# Reading an antibody interface on the toxin RelE

The target is the bacterial addiction module toxin RelE: MLKIEKGTKYAVVYTKAFLRDFRRLDKSDRYDLQKLHTIIQQLADGEILDASPRHHRLHGDMQGFFECHIQGDWLLVYERREKELILVAQRTGTHSALFG

The starting antibody Fv, numbered sequentially along its heavy (H:) and light (L:) chains, is: VH: EVQLQESGPSLVKPSQTLSLTCSVTGDSVSRMYLSWIRKFPGNKLEYMGYIDSKGNTYYHPSLKSRISITRDTSKNQYYLQLNSVTTEDTATYYCARHNRPYWGQGTSVTVSS VL: DIVLTQSPATLSVTPGDSVSLSCRASQSVLLMRHWYQQKSHESPRLLIKYLLFLESGIPSRFSGSGSGTDFTLSINSVETEDFGMYFCQQDFGSQDTFGGGTKLEIK

Modelled complex:
Amino acid sequence: MLKIEKGTKYAVVYTKAFLRDFRRLDKSDRYDLQKLHTIIQQLADGEILDASPRHHRLHGDMQGFFECHIQGDWLLVYERREKELILVAQRTGTHSALFG
Amino acid sequence: EVQLQESGPSLVKPSQTLSLTCSVTGDSVSRMYLSWIRKFPGNKLEYMGYIDSKGNTYYHPSLKSRISITRDTSKNQYYLQLNSVTTEDTATYYCARHNRPYWGQGTSVTVSS
Amino acid sequence: DIVLTQSPATLSVTPGDSVSLSCRASQSVLLMRHWYQQKSHESPRLLIKYLLFLESGIPSRFSGSGSGTDFTLSINSVETEDFGMYFCQQDFGSQDTFGGGTKLEIK
Repeated sequence: MLKIEKGTKYAVVYTKAFLRDFRRLDKSDRYDLQKLHTIIQQLADGEILDASPRHHRLHGDMQGFFECHIQGDWLLVYERREKELILVAQRTGTHSALFG
Repeated sequence: EVQLQESGPSLVKPSQTLSLTCSVTGDSVSRMYLSWIRKFPGNKLEYMGYIDSKGNTYYHPSLKSRISITRDTSKNQYYLQLNSVTTEDTATYYCARHNRPYWGQGTSVTVSS
Repeated sequence: DIVLTQSPATLSVTPGDSVSLSCRASQSVLLMRHWYQQKSHESPRLLIKYLLFLESGIPSRFSGSGSGTDFTLSINSVETEDFGMYFCQQDFGSQDTFGGGTKLEIK
């Protein structure tokens, strides 16, 4: 798990699952990964995306996490831990790849 | 495997337009993000811009008024045009897939009277 | 533009030494940081992608690490084929930028 500190309100932490998802998207060469990191930066800076219809609380195995649309069907699953001031990037990919 | 090869003139006069071609094999240009990068004397690298798989272009702000990146899917080629060149545009020009992994071998262009 | 500052400018080593090359970004670039090698008369070759991922065909003696705005390319036990230029790159901002390079040369 990689933690990136400095320059943001929340330190960013990437899970092993996120890194596997991320590498899959990169190898497909069909995704603009800059857009993903722009959203992560906004969340790590403490920006609120609650006005977007694509910002939703998740349930089930991912209870307590949020999803955010990057573009079309492409999602980021994340969690902001306010006490620790960390942003955890949990998963990323298409809705069907993440939720089946 | 994807391969890229630059072609074009090695010498261009000031105020003229530099035109370079990148020939692509191994995959269609319509499925790739394709960029132009140049290396100045002294080993400074400058990212010039790219064309995405939908045909949208993104240029370095310092070049925006004089650069054009285009493609021809039937020939599987993409192109650089740089207008109104000066001696400061002397560089080795590379075509590359945007964000790697592999670049063309590069073509040296000198801008001189 | 995001500025990448590489250090040192030149690193002189004997084959078998282990070395680290540094890059510092003027702002956070998250995972969008990469390392290239360019040998004389060759095109740049990608070594490390997204801070951590070793490209296919690159020897395991190369590794990447970093946190915050700092990131490092490490070479464990330098071999004679490793001498040349090394560039860091970021593609987080609106424009890709490169560091000024580090020359790895034989002592």

Every structure and outcome here is a computer prediction, with nothing measured at the bench.

## CDR-L1 and its neighbours

What does L:L30Y do, given that L:Leu30 lies against the target's Val12, His37, Ile40 and Gln41? Predicted affinity is higher, and this mutant becomes the template, the design on which further edits are made. Tyrosine keeps those partners and also reaches target Glu5, so the larger ring probably covers this patch more fully.

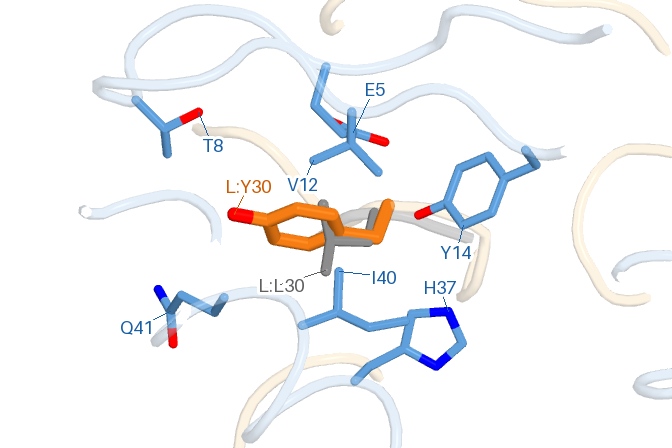
L:L30Y, with the old side chain gray, the new one orange, and target residues including Glu5, Val12 and His37 blue. Here and below, any dashes link polar atoms that lie close in one sampled model; some don't hold up in repeat predictions, and the text doesn't count them.

In this template, L:Leu31 rests on target Tyr14, Leu19 and Phe22, L:Leu52 grazes Leu2 and Leu19, and the L:Asp91 backbone hydrogen-bonds to Gln34. How do L:L31V, L:L52M and L:D91L fare together? The modelled interface deteriorates sharply. The antibody shifts: L:Val31 now meets target Ile4 and Gln41, and L:Met52 also meets Ile4. The backbone bond survives, but L:Tyr30 leaves target Val12 and His37, and H:Arg100 loses its salt bridge to Asp29. Valine may be too short for leucine's hydrophobic site.

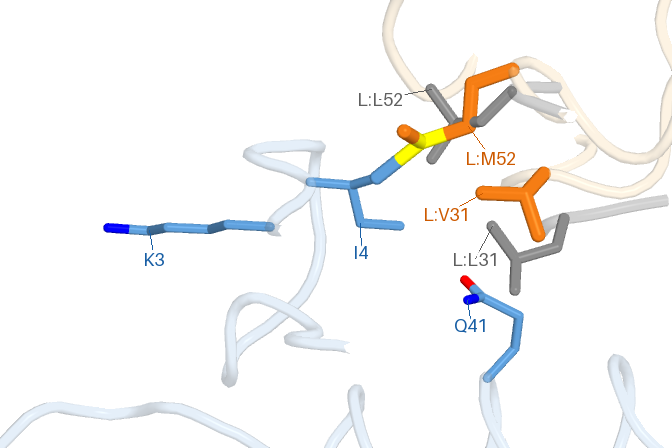
L:L31V and L:L52M near target Lys3, Ile4 and Gln41, with the old binder laid onto the new pose.

What about L:S28R, L:Y30I and L:L31F, which replace a serine hydrogen-bonded to the target's Lys6 backbone, the tyrosine over Val12 and the leucine on Tyr14? Predicted affinity is far lower, and the template stays. No reliable binding arrangement emerges, so contacts cannot tell us which edit is responsible.

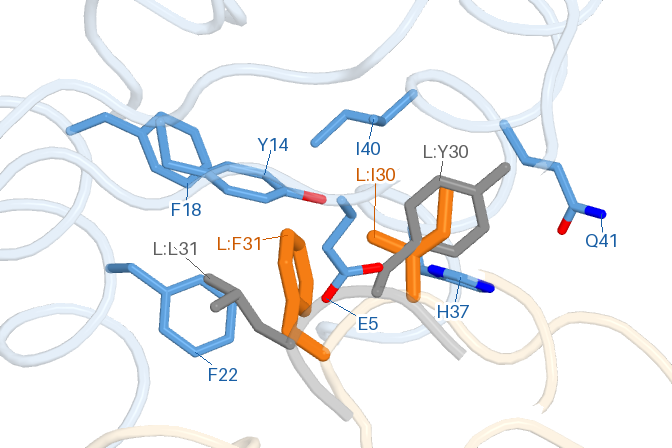
L:Y30I and L:L31F among target Tyr14, Phe18, Phe22 and His37.

H:Arg31 has no lasting partner, while L:Tyr30 covers target Val12 and His37, and L:Tyr50 covers Phe22, Asp26 and Leu33. What follows from H:R31Y, L:Y30N and L:Y50N? The calculation strongly disfavors this mutant and cannot place it with confidence. Small, polar asparagines plausibly fail to replace the packing surface of the two rings.

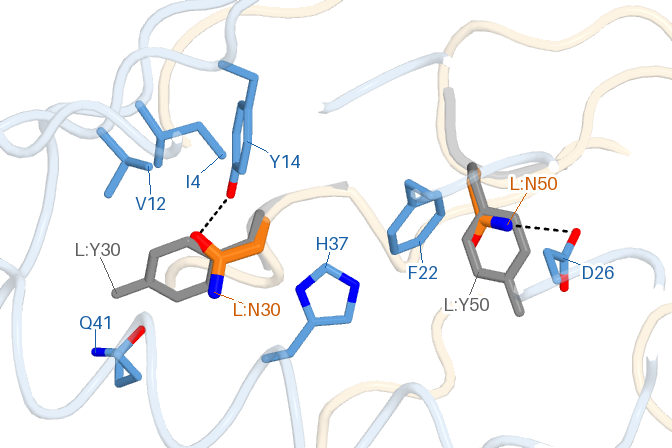
L:Y30N and L:Y50N with target Val12, Phe22, Asp26 and His37.

And if L:Y30N comes with L:R33Y and L:L54Y, so that besides the ring on target Val12 we change an arginine paired with Glu5 and a leucine brushing Arg23? Again predicted affinity falls steeply, with no dependable model of the complex. The shared asparagine is a suspect, though removing the salt bridge could matter too.

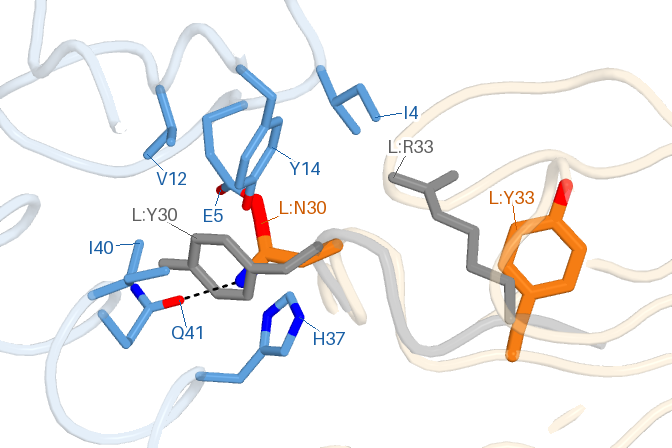
L:Y30N and L:R33Y beside target Glu5, Val12 and His37.

## Light-chain loops along the target helices

L:Met32 lies on target Gln34 and His37, while L:Leu51 and L:Leu52 make glancing contact around Leu2. How does the mutant with L:M32A, L:L51I and L:L52H compare? Its modelled interface is much poorer, and it is set aside. There is no trustworthy structure to inspect, but alanine would be expected to give up most of methionine's reach toward the helix.

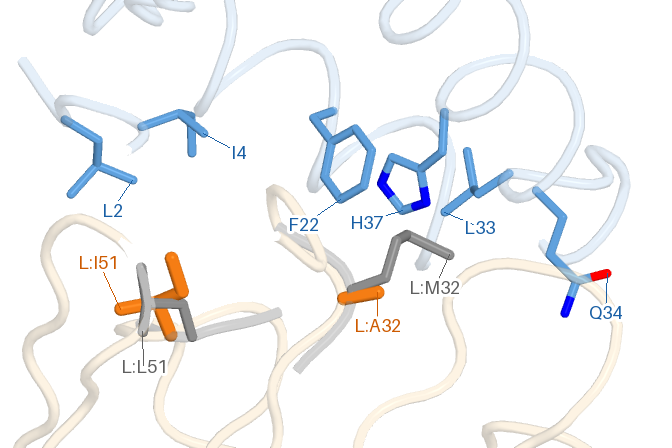
L:M32A and L:L51I with target Leu2, Ile4, Gln34 and His37.

Suppose we make L:M32Y at that same site, along with L:Y50V over target Phe22, Asp26 and Leu33, and L:F92T over His37 and Gln41: what then? The combination is heavily disfavored by the calculation, and its placement is uncertain. Losing two established aromatic contacts may outweigh anything a new ring offers.

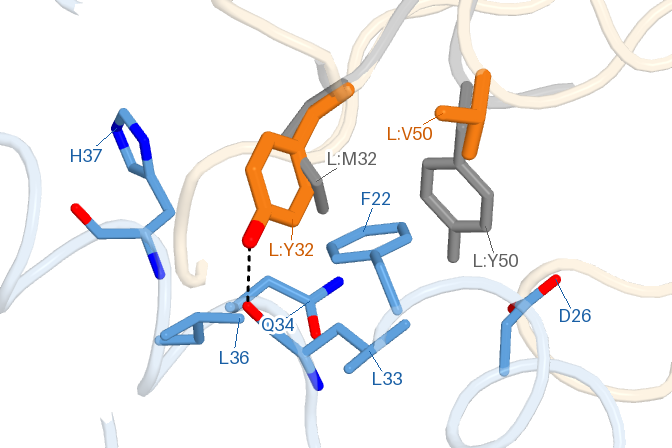
L:M32Y and L:Y50V near target Phe22, Asp26, Leu33 and His37.

H:Tyr50 hydrogen-bonds to target Gln34, as does the L:Asp91 backbone, and L:Leu31 sits against Tyr14, Leu19 and Phe22. What comes of H:Y50F, L:L31V and L:D91E? Predicted affinity is much lower, with no convincing bound structure. All three edits are chemically conservative, yet one removes a hydroxyl and another again shortens L:Leu31, and either could be costly.

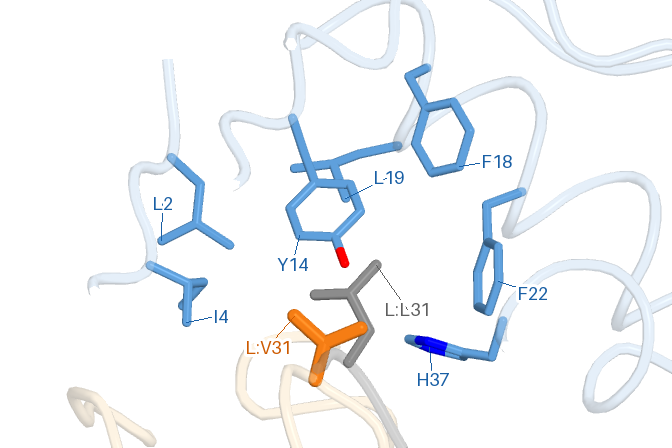
L:L31V among target Tyr14, Phe18, Leu19 and Phe22.

Where do L:Y30H, L:L52M and L:F53N lead, when the tyrosine covers target Val12 and His37, the leucine skims Leu2 and Leu19, and the phenylalanine lies across Leu19, Phe22 and Arg23? To a large deterioration of the modelled interface. New contacts cannot be assigned, but two greasy patches would receive smaller, more polar partners, which probably suits them poorly.

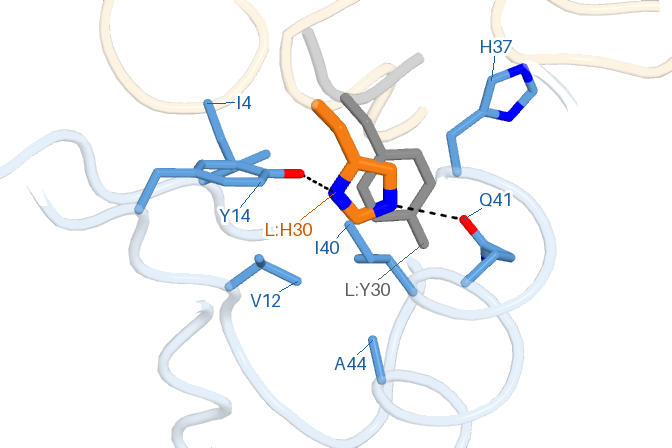
L:Y30H beside target Val12, Tyr14, His37 and Ile40.

## Around target Asp26, Asp29 and Gln34

H:Tyr33 touches target Asp32, L:Tyr50 spans Phe22, Asp26 and Leu33, and L:Asp91 has its backbone bond to Gln34. What would you expect from H:Y33N, L:Y50E and L:D91N? This mutant is strongly disfavored by the calculation. The binder moves, H:Asn33 only grazes target Asp29, and H:Arg100 loses its salt bridge there, although L:Asn91 keeps the backbone bond. L:Glu50 still meets target Phe22 but brings a negative charge close to Asp26, so repulsion likely contributes.

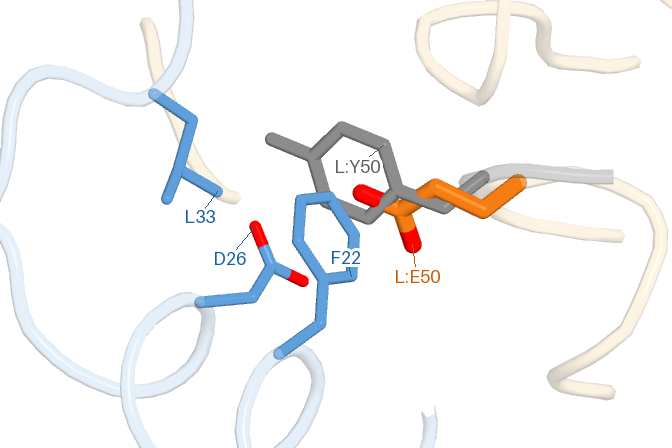
L:Y50E with target Phe22, Asp26 and Leu33.

How about H:R100S, L:D91T and L:F92L, where the arginine forms salt bridges with target Asp26 and Asp29, the aspartate bonds to Gln34, and the phenylalanine rests on His37 and Gln41? Predicted affinity is about the same, so the template is retained. H:Ser100 has no stable partner, L:Leu92 just reaches target Gln34 and His37, and L:Thr91 preserves the backbone bond. The arginine and the ring seem dispensable here, unless the edits offset one another.

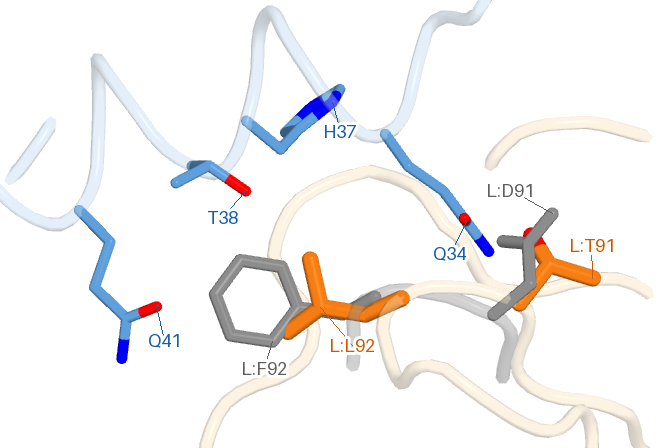
L:F92L and L:D91T near target Gln34, His37, Thr38 and Gln41.

H:Asn99 makes no consistent contact, L:Met32 meets target Gln34 and His37, and L:Phe92 meets His37 and Gln41. What happens with H:N99K, L:M32F and L:F92L? The modelled interface improves, and all three edits enter the template. L:Phe32 adds target Leu33 to methionine's partners, L:Leu92 holds His37, and H:Lys99 brushes Gln34. Elsewhere, the L:Leu54 backbone gains a bond to target Arg23, while H:Arg100 loses its bridge to Asp26. Broader packing by the new ring is a plausible cause, though it is not tested alone.

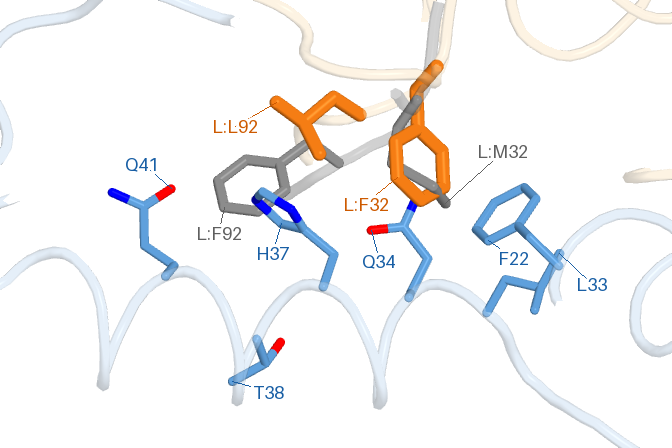
L:M32F and L:F92L beside target Leu33, Gln34, His37 and Gln41.

## CDR-L2 and the patch around target Phe22

What do three tyrosines do, with H:K99Y replacing the lysine by target Gln34, L:F53Y the ring on Leu19, Phe22 and Arg23, and L:L92Y the leucine on His37? Predicted affinity drops a long way, and the template stands. The complex is too uncertain to explain why; crowding or an awkwardly buried hydroxyl are only possibilities.

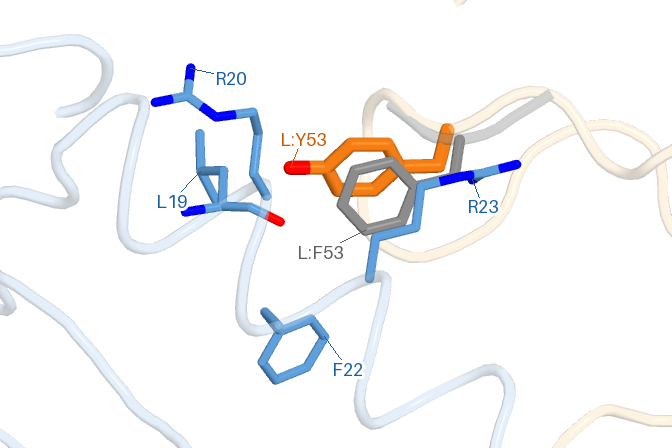
L:F53Y with target Leu19, Arg20, Phe22 and Arg23.

H:Arg100 pairs with target Asp29, while L:Leu31 and L:Phe53 share Leu19 and Phe22. How are H:R100K, L:L31I and L:F53H received? The calculation disfavors them by a wide margin and settles on no clear arrangement. Since an earlier mutant tolerated losing the arginine altogether, the altered branching at L:31 or the polar ring at L:53 is the likelier cause.

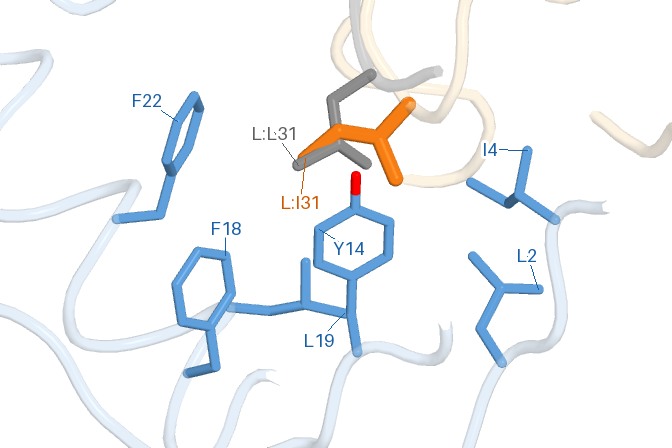
L:L31I among target Tyr14, Phe18, Leu19 and Phe22.

What of L:L54F alone, at a leucine whose backbone hydrogen-bonds to target Arg23? Predicted affinity is lower, so leucine stays. The bond persists, but other contacts rearrange: L:Tyr30 leaves target Ile4, L:Leu52 trades Leu19 for Met1, and L:Arg33 gains a salt bridge to Glu5. These mixed changes offer no clear explanation.

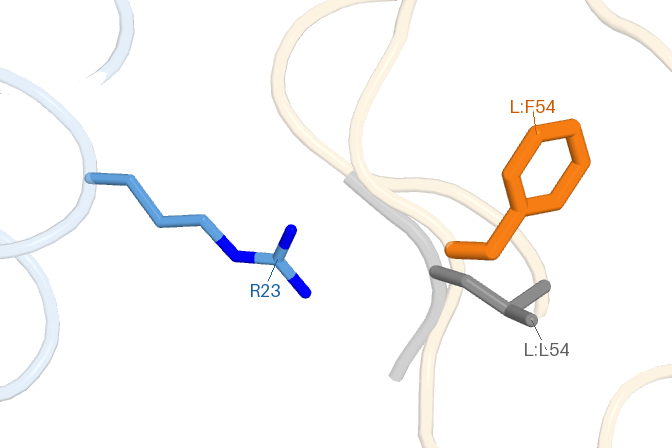
L:L54F next to target Arg23.

And L:Y50W by itself, enlarging the ring that lies on target Phe22, Asp26 and Leu33? The modelled interface deteriorates, and tyrosine is kept. Tryptophan retains those partners and even adds a hydrogen bond to Asp26, but L:Phe53 loses its hold on target Phe22. The bulkier ring may cost its neighbour more than the new bond repays.

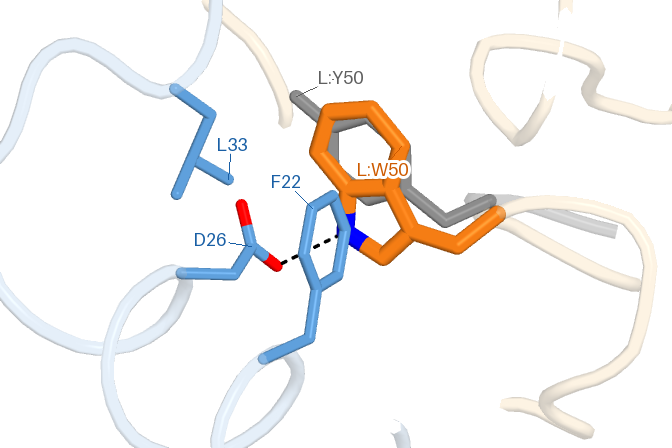
L:Y50W against target Phe22, Asp26 and Leu33.

## The heavy-chain edge and the helix at target His37

Neither H:Met32 nor L:Gly93 has a regular partner, whereas L:Tyr30 now touches target Ile4, Lys6, Val12 and His37 and hydrogen-bonds to Gln41. What is the effect of H:M32R, L:Y30F and L:G93N? The mutant is favored by the calculation and becomes the template. H:Arg32 forms a salt bridge with target Asp29, the L:Asn93 backbone bonds to Gln34, and L:Phe30 lies on Val12, His37 and Gln41. The new polar contacts may supply the gain, and the tyrosine hydroxyl appears unnecessary in their company.

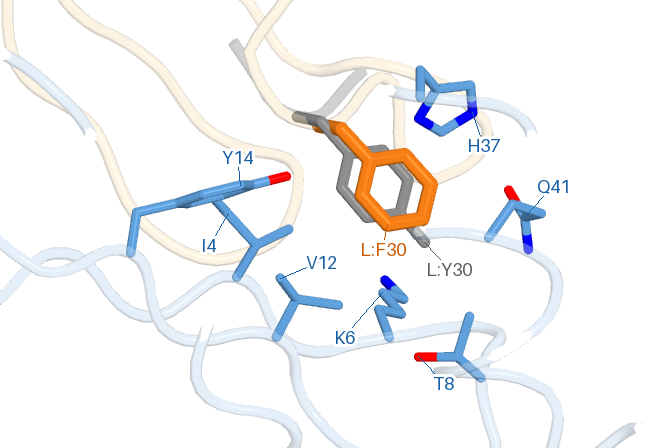
L:Y30F with target Ile4, Lys6, Val12, His37 and Gln41.

Here H:Lys99 hydrogen-bonds to the backbone of target Tyr31, L:Phe32 covers Leu33, Gln34 and His37, and L:Leu92 touches His37. Which way do H:K99D, L:F32M and L:L92F take us? Toward lower predicted affinity, so none is carried forward. L:Phe92 regains target Gln41, but L:Met32 gives up Leu33, and H:Asp99 sits near the similarly charged Asp29. Repulsion and reduced packing could both play a part.

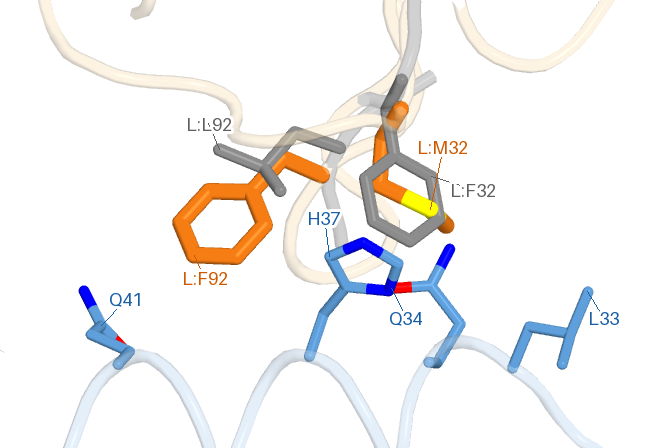
L:F32M and L:L92F beside target Leu33, Gln34, His37 and Gln41.

## The whole interface

The best design carries H:M32R, H:N99K, L:L30F, L:M32F, L:F92L and L:G93N. Its interface is confidently modelled, and its predicted affinity is far higher than that of the starting antibody.

Its sequence is: VH: EVQLQESGPSLVKPSQTLSLTCSVTGDSVSRRYLSWIRKFPGNKLEYMGYIDSKGNTYYHPSLKSRISITRDTSKNQYYLQLNSVTTEDTATYYCARHKRPYWGQGTSVTVSS VL: DIVLTQSPATLSVTPGDSVSLSCRASQSVFLFRHWYQQKSHESPRLLIKYLLFLESGIPSRFSGSGSGTDFTLSINSVETEDFGMYFCQQDLNSQDTFGGGTKLEIK

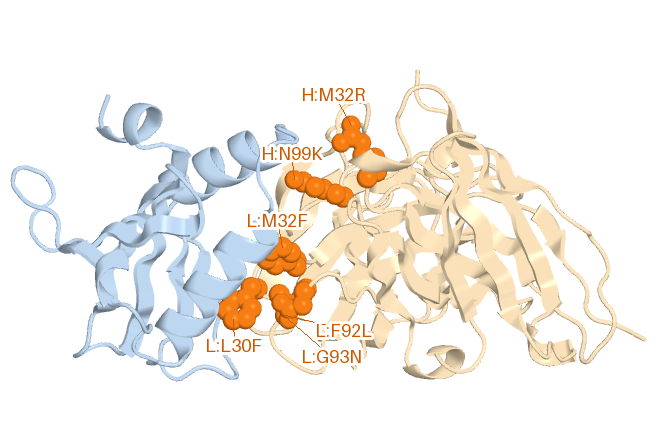
The whole complex, with the target pale blue, the binder pale orange and side chains that differ from the start as orange spheres.

So what does RelE want from a binder? The predictions favor a hydrophobic light-chain surface: tyrosine or phenylalanine at L:30 over target Val12 and His37, leucine at L:31 against Tyr14, Leu19 and Phe22, and phenylalanine at L:32 reaching Leu33. L:Tyr50 and L:Phe53 complete the cover around target Phe22. Among the gains, only tyrosine at L:30 is isolated by a single edit.

Along the target's acidic edge, the favored design supplies positive charge, with H:Arg32 and H:Arg100 at Asp29 and L:Lys49 at Asp26. Target Gln34 takes backbone hydrogen bonds from L:91 and L:93, and leucine appears sufficient at L:92.

The predictions argue against extra bulk in the form of tryptophan at L:50 or phenylalanine at L:54. Less certainly, because these edits come in groups, they also disfavor acidic side chains near target Asp26 or Asp29, replacing L:Leu31, and exchanging the rings at L:30, L:50 and L:53 for smaller or more polar residues.